# Fitting a nanobody to a high-potential iron-sulfur protein

A tyrosine, following a leucine and a phenylalanine in one loop, is the landmark of this site on a high-potential iron-sulfur protein from Burkholderiales. The binder was a nanobody, numbered here sequentially along its chain rather than by an antibody scheme. Every structure and outcome below was computed, and nothing was measured.

Target: MPHHPTRRTLLRALPAVCLPAVGLSPLGAQAQSLPLLQEDNPTARQLGYVADALRVDRQRFTQYAPGQTCRNCELYGGEAADSQGGCQLFYGVEVKAAGWCSAWKPKAP

Starting nanobody: QVQLQESGGGLVQPGGSLRLSCAASGLTSDLLLASWYRQAPGKERELVATTYVVGNKTQYADSVKGRFTISRDNAKNTVSLQMNSLKPEDTAVYYCNLMALEQGRLEEYWGQGTQVTVSS

Here is the predicted structure of the unmutated complex.
Amino acid sequence: MPHHPTRRTLLRALPAVCLPAVGLSPLGAQAQSLPLLQEDNPTARQLGYVADALRVDRQRFTQYAPGQTCRNCELYGGEAADSQGGCQLFYGVEVKAAGWCSAWKPKAP
Amino acid sequence: QVQLQESGGGLVQPGGSLRLSCAASGLTSDLLLASWYRQAPGKERELVATTYVVGNKTQYADSVKGRFTISRDNAKNTVSLQMNSLKPEDTAVYYCNLMALEQGRLEEYWGQGTQVTVSS
């Protein structure tokens, strides 16, 4: 029951639009991977992005809880076995599946 | 505290142009991405255009590609949609949507909408 096109609806549609640009292979397969988001990118620093959730700055991001990673984030576009994948907030870069940022939100069951 | 004000809608003839503007007030951090949506009577709201900060890219719905241009002015916290070669099927209420990091959390803001009517 959608009452607005939600960010969730938009985010799912946008990754689908991006999939043709990845080529003929399944998402994350032998297609050339996009560059990884660097932790020193100014936006990544504002989001507190780290490539490994064990390095989250917990003093700065008190909302962080152990177990939160890009892999289980609603905005993450990688497959379960992938070590990296897209994020619906970014274009043209991937994030590490084991990473985290302050925009993390749980996937719907 | 964050409020979005859309403007620039109105009545225009086919082939005409309009420029929508969305000004954010009270925003204390940078935008992550901004979008324009539209909703015609009796239809679901649809995405029209998006601009991403990371990647510095824009994307458009196929129905508006080549005619509409989304842009942002970070100094004014403003997002705009230039709409050229307007058609009757572009008639809708247009909504601004912004996502920003406020106090360490991702926040999504919606405007109240501005009417665009294209008719002869």

In the starting model, CDR2 lay against the target's Leu89, Phe90 and Tyr91. CDR1 and CDR3 shared Leu89 and reached a helix bearing Gln46 and Leu47. The framework and the base of CDR3 also touched the target's N-terminal segment. All mutations were in the binder, and each variant was built on, and compared with, the best design so far.

## L33R and Q103G

In the binder, Leu33 of CDR1 packed on the target's Leu89, while Gln103 of CDR3 had no steady partner. The pair of mutations was predicted to be binding-neutral. Arg33 hydrogen-bonded to the backbone of the target's Gln88, but the pose shifted and contacts with its His4 and Arg7 disappeared. Gains and losses may have cancelled, and the starting design stayed.

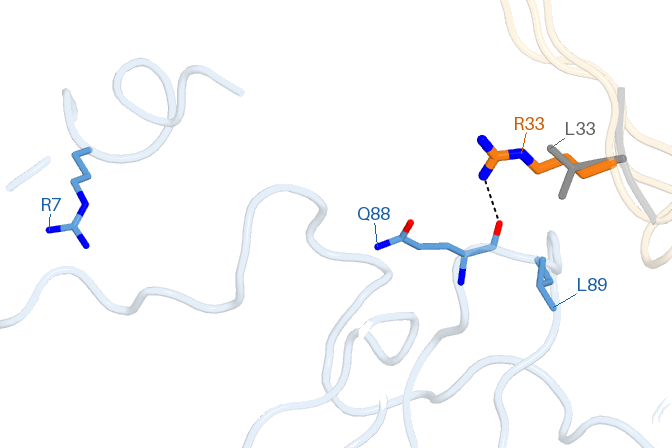
L33R near the target's Arg7, Gln88 and Leu89, with the old side chain gray, the new one orange and target residues blue. Here and below, any dashes link polar atoms that lie close in one sampled model; the discussion ignores those that don't recur across predictions.

## L33A and N97Y

Here Leu33 was shortened, and the binder's Asn97, which hydrogen-bonded to the target's Arg7, became tyrosine. This appeared to impair predicted binding, and no reliable pose emerged. Alanine probably could not reach Leu89, though the bulky tyrosine could equally have been responsible.

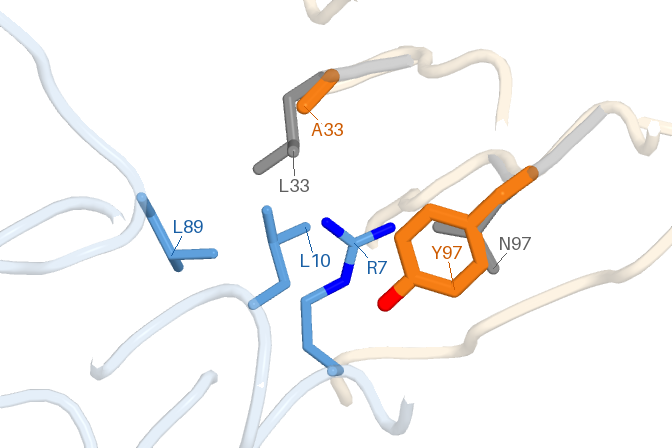
N97Y and L33A laid onto the earlier design's pose, with the target's Arg7, Leu10 and Leu89.

## L33F and K57L

This variant put an aromatic ring in place of Leu33 and a leucine in place of CDR2's Lys57, which lay on the target's Tyr91. Following these mutations, modelled binding was reduced, and the nanobody could not be placed with confidence. Both new side chains were hydrophobic, so I would suspect shape, without knowing at which position.

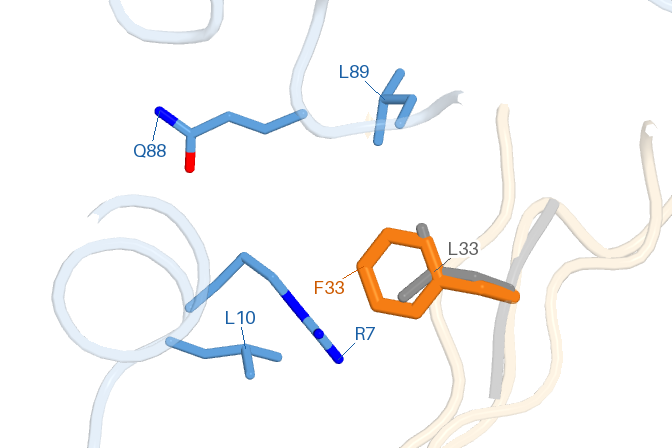
L33F laid onto the earlier design's pose, with the target's Arg7, Leu10, Gln88 and Leu89.

## T50I and Y52A

In CDR2, Thr50 only grazed the target's Leu10, whereas Tyr52 spread across its Leu89, Phe90 and Tyr91. With both replaced, the binder was expected to lose affinity relative to the best design so far. The pose became uncertain. Removing a broad ring from a hydrophobic patch was the likelier cause, although T50I was not tested separately.

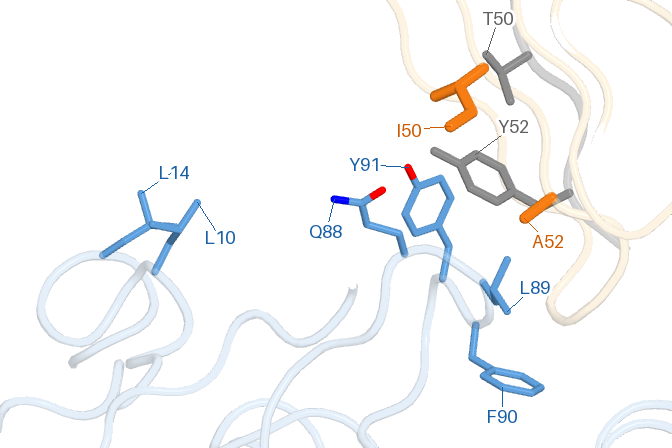
Y52A and T50I with the target's Leu10, Leu14, Gln88, Leu89, Phe90 and Tyr91.

## R105G

Arg105 of CDR3 rested against the target's Gln63. The R105G variant was predicted to bind about as well and was not kept. Gly105 just brushed the target's Ser102, the pose moved, and the contacts with its His4 and Arg7 went again. Apparently neither those contacts nor the arginine side chain were essential.

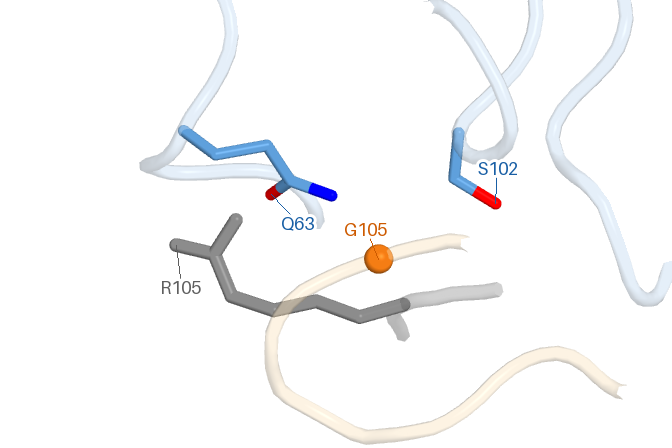
R105G with the target's Gln63 and Ser102.

## Y52M

The binder's Tyr52, on the Leu89 to Tyr91 stretch of the target, was now changed alone. Y52M was predicted to be detrimental to binding, leaving no trustworthy pose. Methionine is hydrophobic but narrow and flexible, which suggests that this patch needed the flat, rigid face of a ring.

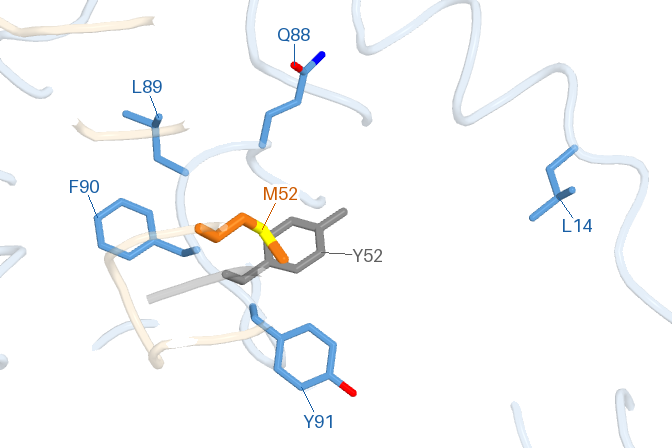
Y52M with the target's Leu14, Gln88, Leu89, Phe90 and Tyr91.

## L33R and E102Q

Arginine again replaced the leucine facing the target's Leu89, this time alongside a change at CDR3's Glu102, which had no lasting contact. The combination was binding-neutral in the model and was set aside. Arg33 only skimmed the target's Gln88, and contacts with its His4 and Arg7 were lost. The contacts did not explain why predicted binding held up.

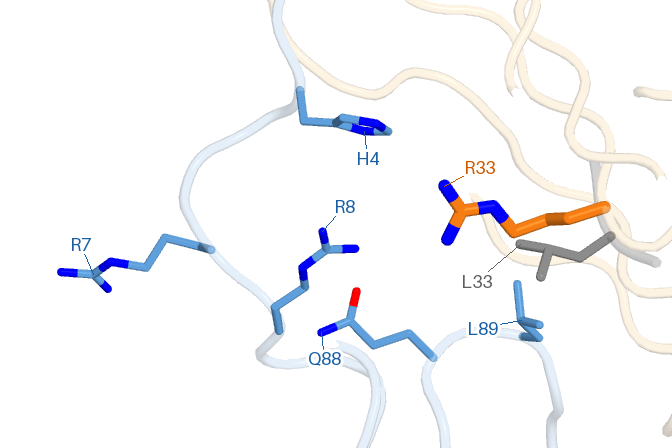
L33R with the target's His4, Arg7, Arg8, Gln88 and Leu89.

## L106W

Leu106 of CDR3 packed against the target's Leu89 and Ala103. L106W appeared to weaken computed binding, and the model settled on no clear arrangement. The indole was probably too large for a space that suited leucine.

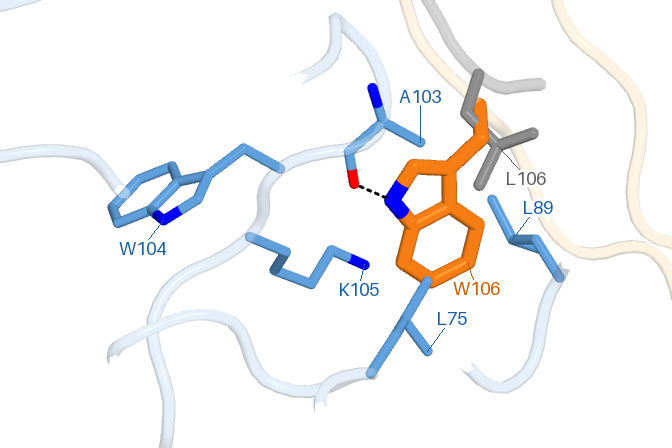
L106W with the target's Leu75, Leu89, Ala103, Trp104 and Lys105.

## L33W and M99Q

The binder's Leu33 and Met99 both touched the target's Leu89, and Met99 also lay against its Arg7. After both were mutated, predicted binding was reduced and the docking was unreliable. Crowding by tryptophan or a polar amide beside Leu89 could each account for that.

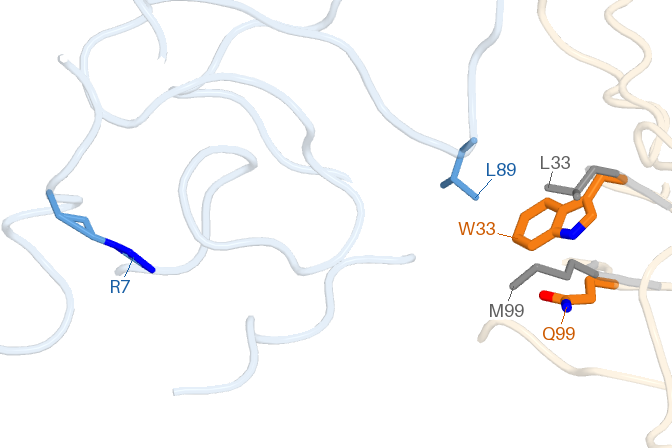
L33W and M99Q with the target's Arg7 and Leu89.

## L33F and L106Q

This variant replaced both binder leucines flanking the target's Leu89. It was expected to show lower affinity than the best design so far, and it gave no dependable pose. Changing the shape of one neighbour and the polarity of the other plausibly spoiled the hydrophobic enclosure, though their shares could not be separated.

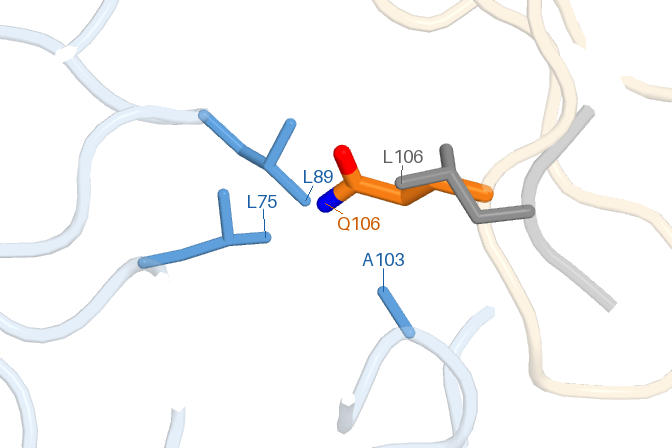
L106Q laid onto the earlier design's pose, with the target's Leu75, Leu89 and Ala103.

## E102Q and Q103G

Neither Glu102 nor Gln103, in CDR3, held a steady contact with the target. The double variant was predicted to bind better and became the best design so far. The new residues made no steady contacts either, while the pose shifted and the binder's Arg45 lost its hydrogen bond to the target's His4. The effect was presumably indirect, perhaps through removing a charge or letting the loop turn more easily. Both mutations were carried forward.

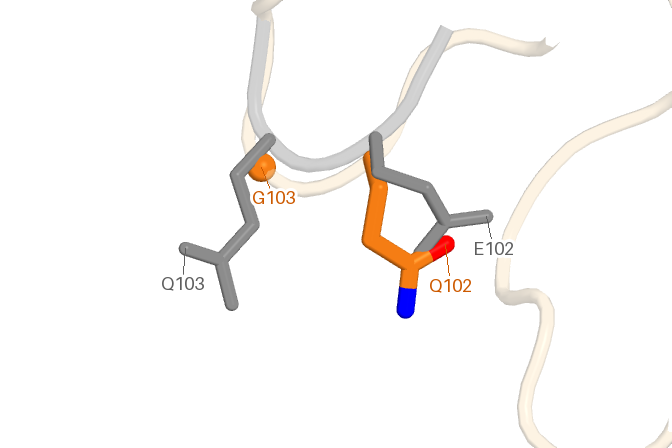
E102Q and Q103G, with no target residue close enough to be drawn.

## G55D and L106P

Gly55 of CDR2 lightly touched the target's Tyr91, and the binder's Leu106 sat on Leu89 and Ala103. Together these mutations were predicted to be severely detrimental, with no credible pose. Proline could have distorted CDR3 while giving up leucine's packing, and aspartate may have placed an unwelcome charge beside Tyr91.

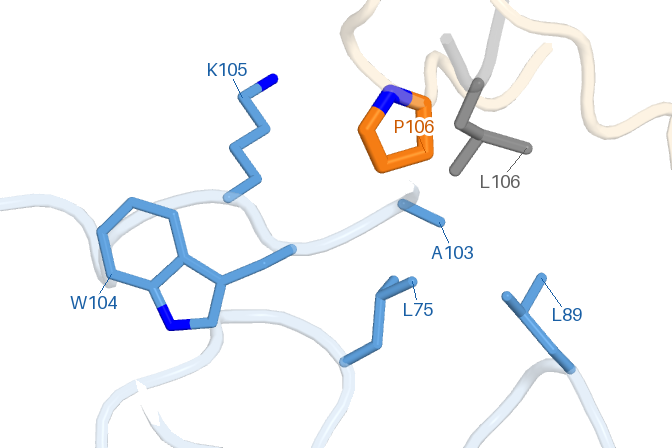
L106P with the target's Leu75, Leu89, Ala103, Trp104 and Lys105.

## K57A

The binder's Lys57 lay against the target's Tyr91. K57A was a large gain for predicted binding and was carried forward. Ala57 still packed on Tyr91, in a shifted pose. Shedding a long, charged side chain probably let CDR2 settle better against the ring. The earlier leucine here had come with L33F, so it did not contradict that reading.

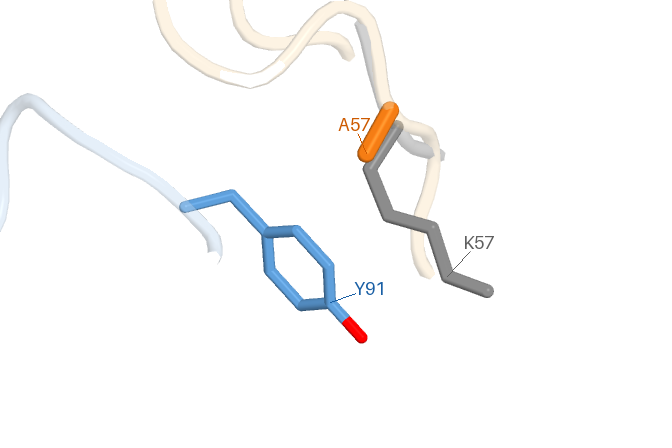
K57A with the target's Tyr91.

## A34G and V53A

Ala34 of CDR1 had no steady target contact, and Val53 of CDR2 barely reached the target's Thr43. Trimming both appeared to impair modelled binding. Their own contacts were unchanged, but the binder's Val54 lost its backbone hydrogen bond to the backbone of Tyr91. One or both side chains may have helped hold CDR2 in shape.

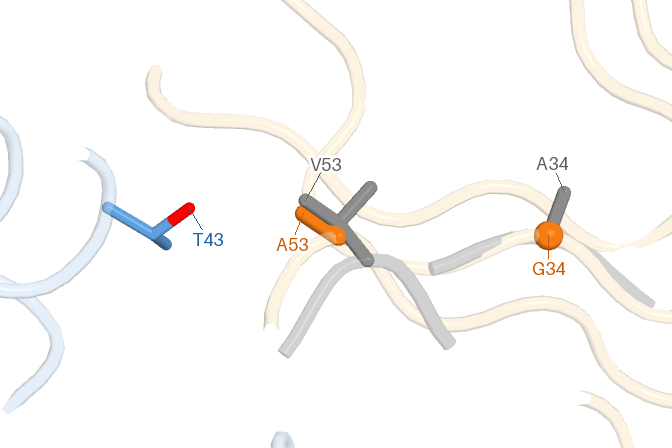
V53A and A34G with the target's Thr43.

## L32Y and Y52Q

Leu32 of CDR1 packed on Leu47 in the target's helix, and the binder's Tyr52 covered the hydrophobic loop. Following these mutations, predicted binding was sharply reduced, and no convincing pose remained. Glutamine's poor showing would fit the need for a ring at position 52, but tyrosine may also have crowded the helix.

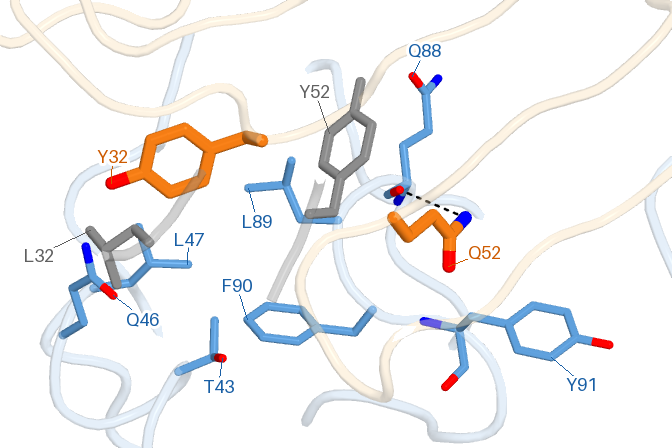
Y52Q and L32Y with the target's Thr43, Gln46, Leu47, Gln88, Leu89, Phe90 and Tyr91.

## S29T and L101Y

The binder's Ser29 grazed the target's Gln46, while its Leu101 packed on Gln46 and Leu47. The variant was expected to lose affinity against the best design so far. Thr29 still only grazed Gln46. In a shifted pose, Tyr101 kept Leu47 and packed on and hydrogen-bonded to the target's Ser102, but left Gln46. The new bond seemingly did not repay the altered fit on the helix, although S29T may have contributed.

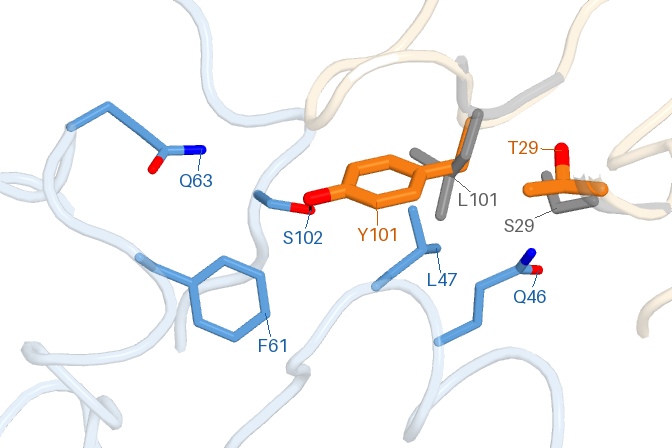
L101Y and S29T, with the old binder laid onto the new pose, near the target's Gln46, Leu47, Phe61, Gln63 and Ser102.

## G55N and A57I

Both CDR2 positions faced the target's Tyr91, Gly55 touching it lightly and Ala57 packing on it. This variant was predicted to bind better, and both mutations were kept. Asn55 hydrogen-bonded to the backbone of Tyr91, and Ile57 packed on that residue. The binder's Val54 traded its backbone bond with Tyr91 for one to the target's Asn41, and its Asp30 gained a backbone hydrogen bond to Gln46. A neutral amide for the target's backbone and a hydrocarbon for its ring seemed complementary, though neither mutation was isolated.

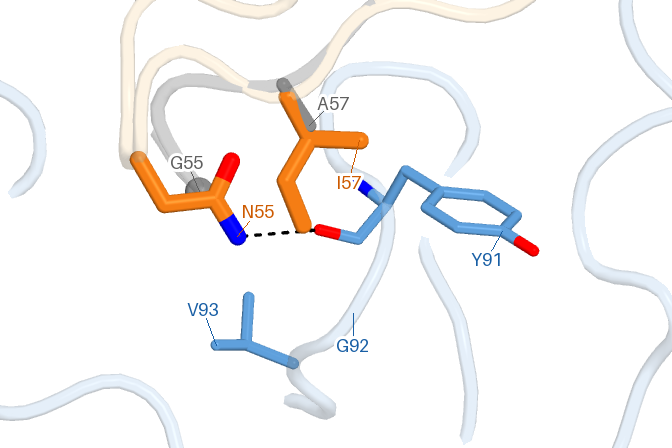
G55N and A57I, with the old binder laid onto the new pose, near the target's Tyr91, Gly92 and Val93.

## L31I and L33R

In CDR1, Leu31 just touched the target's Gln46, and Leu33 packed on its Leu89. Applied to this binder, the pair was predicted to be strongly detrimental. Arg33 again hydrogen-bonded to the backbone of the target's Gln88, but Ile31 made no steady contact, and the binder's Asp30 lost its bond to Gln46. Since L33R had been tolerated in earlier pairs, either this interface was less forgiving of it or the β-branched isoleucine disturbed CDR1.

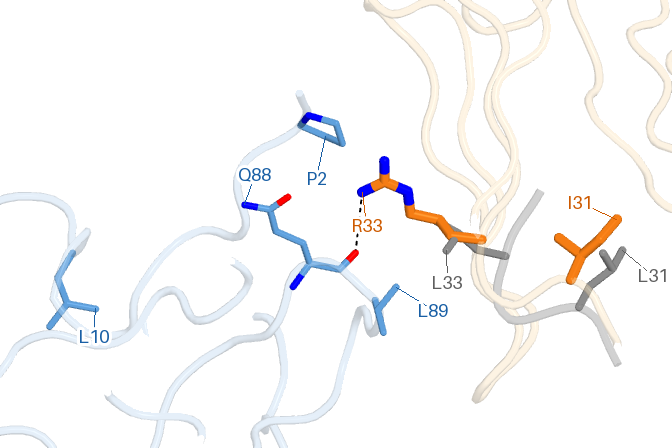
L33R and L31I with the target's Pro2, Leu10, Gln88 and Leu89.

## The final design

The best design overall carried G55N, K57I (by way of alanine), E102Q and Q103G. It was predicted to bind far better than the start, with a moderately confident interface.

Final nanobody: QVQLQESGGGLVQPGGSLRLSCAASGLTSDLLLASWYRQAPGKERELVATTYVVNNITQYADSVKGRFTISRDNAKNTVSLQMNSLKPEDTAVYYCNLMALQGGRLEEYWGQGTQVTVSS

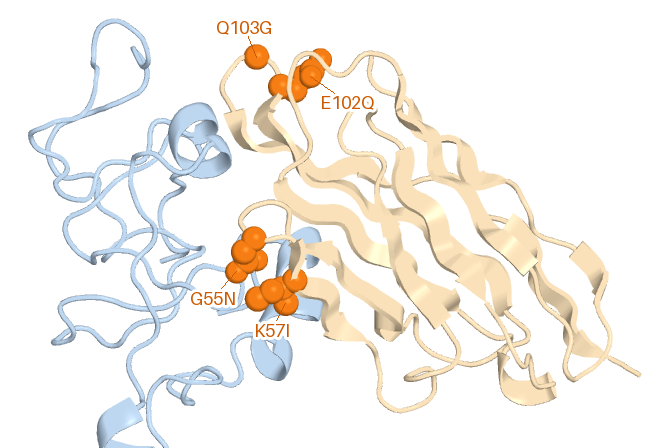
The whole final complex, with the target pale blue, the binder pale orange and side chains that differ from the start as orange spheres.

## What this target wants

The predictions favored a largely hydrophobic grip on the target's Leu89, Phe90 and Tyr91. That meant keeping the binder's aromatic Tyr52 across the loop and the medium-sized aliphatic Leu33, Met99 and Leu106 around Leu89. Beside Tyr91, they favored alanine or isoleucine over lysine at binder position 57, the isoleucine paired with Asn55 to meet the target's backbone.

On the target's helix, the preferred models kept the binder's Leu32 and Leu101 against Leu47, with Val54 on Thr43 and Phe90. Backbone hydrogen bonds from the binder's Asp30, Val54 and Gly104 to the target's Gln46, Asn41 and Gln63 secured the edges. Gln102 and Gly103 in CDR3 helped as a pair without steady contact, and the target's N-terminal segment was absent from the final interface.

The predictions argued against removing the ring at position 52, putting bulky aromatics around Leu89, or trimming residues that may support the loops, though much of that evidence came from paired mutations. They also gave no reason to trade good hydrophobic packing for a new hydrogen bond.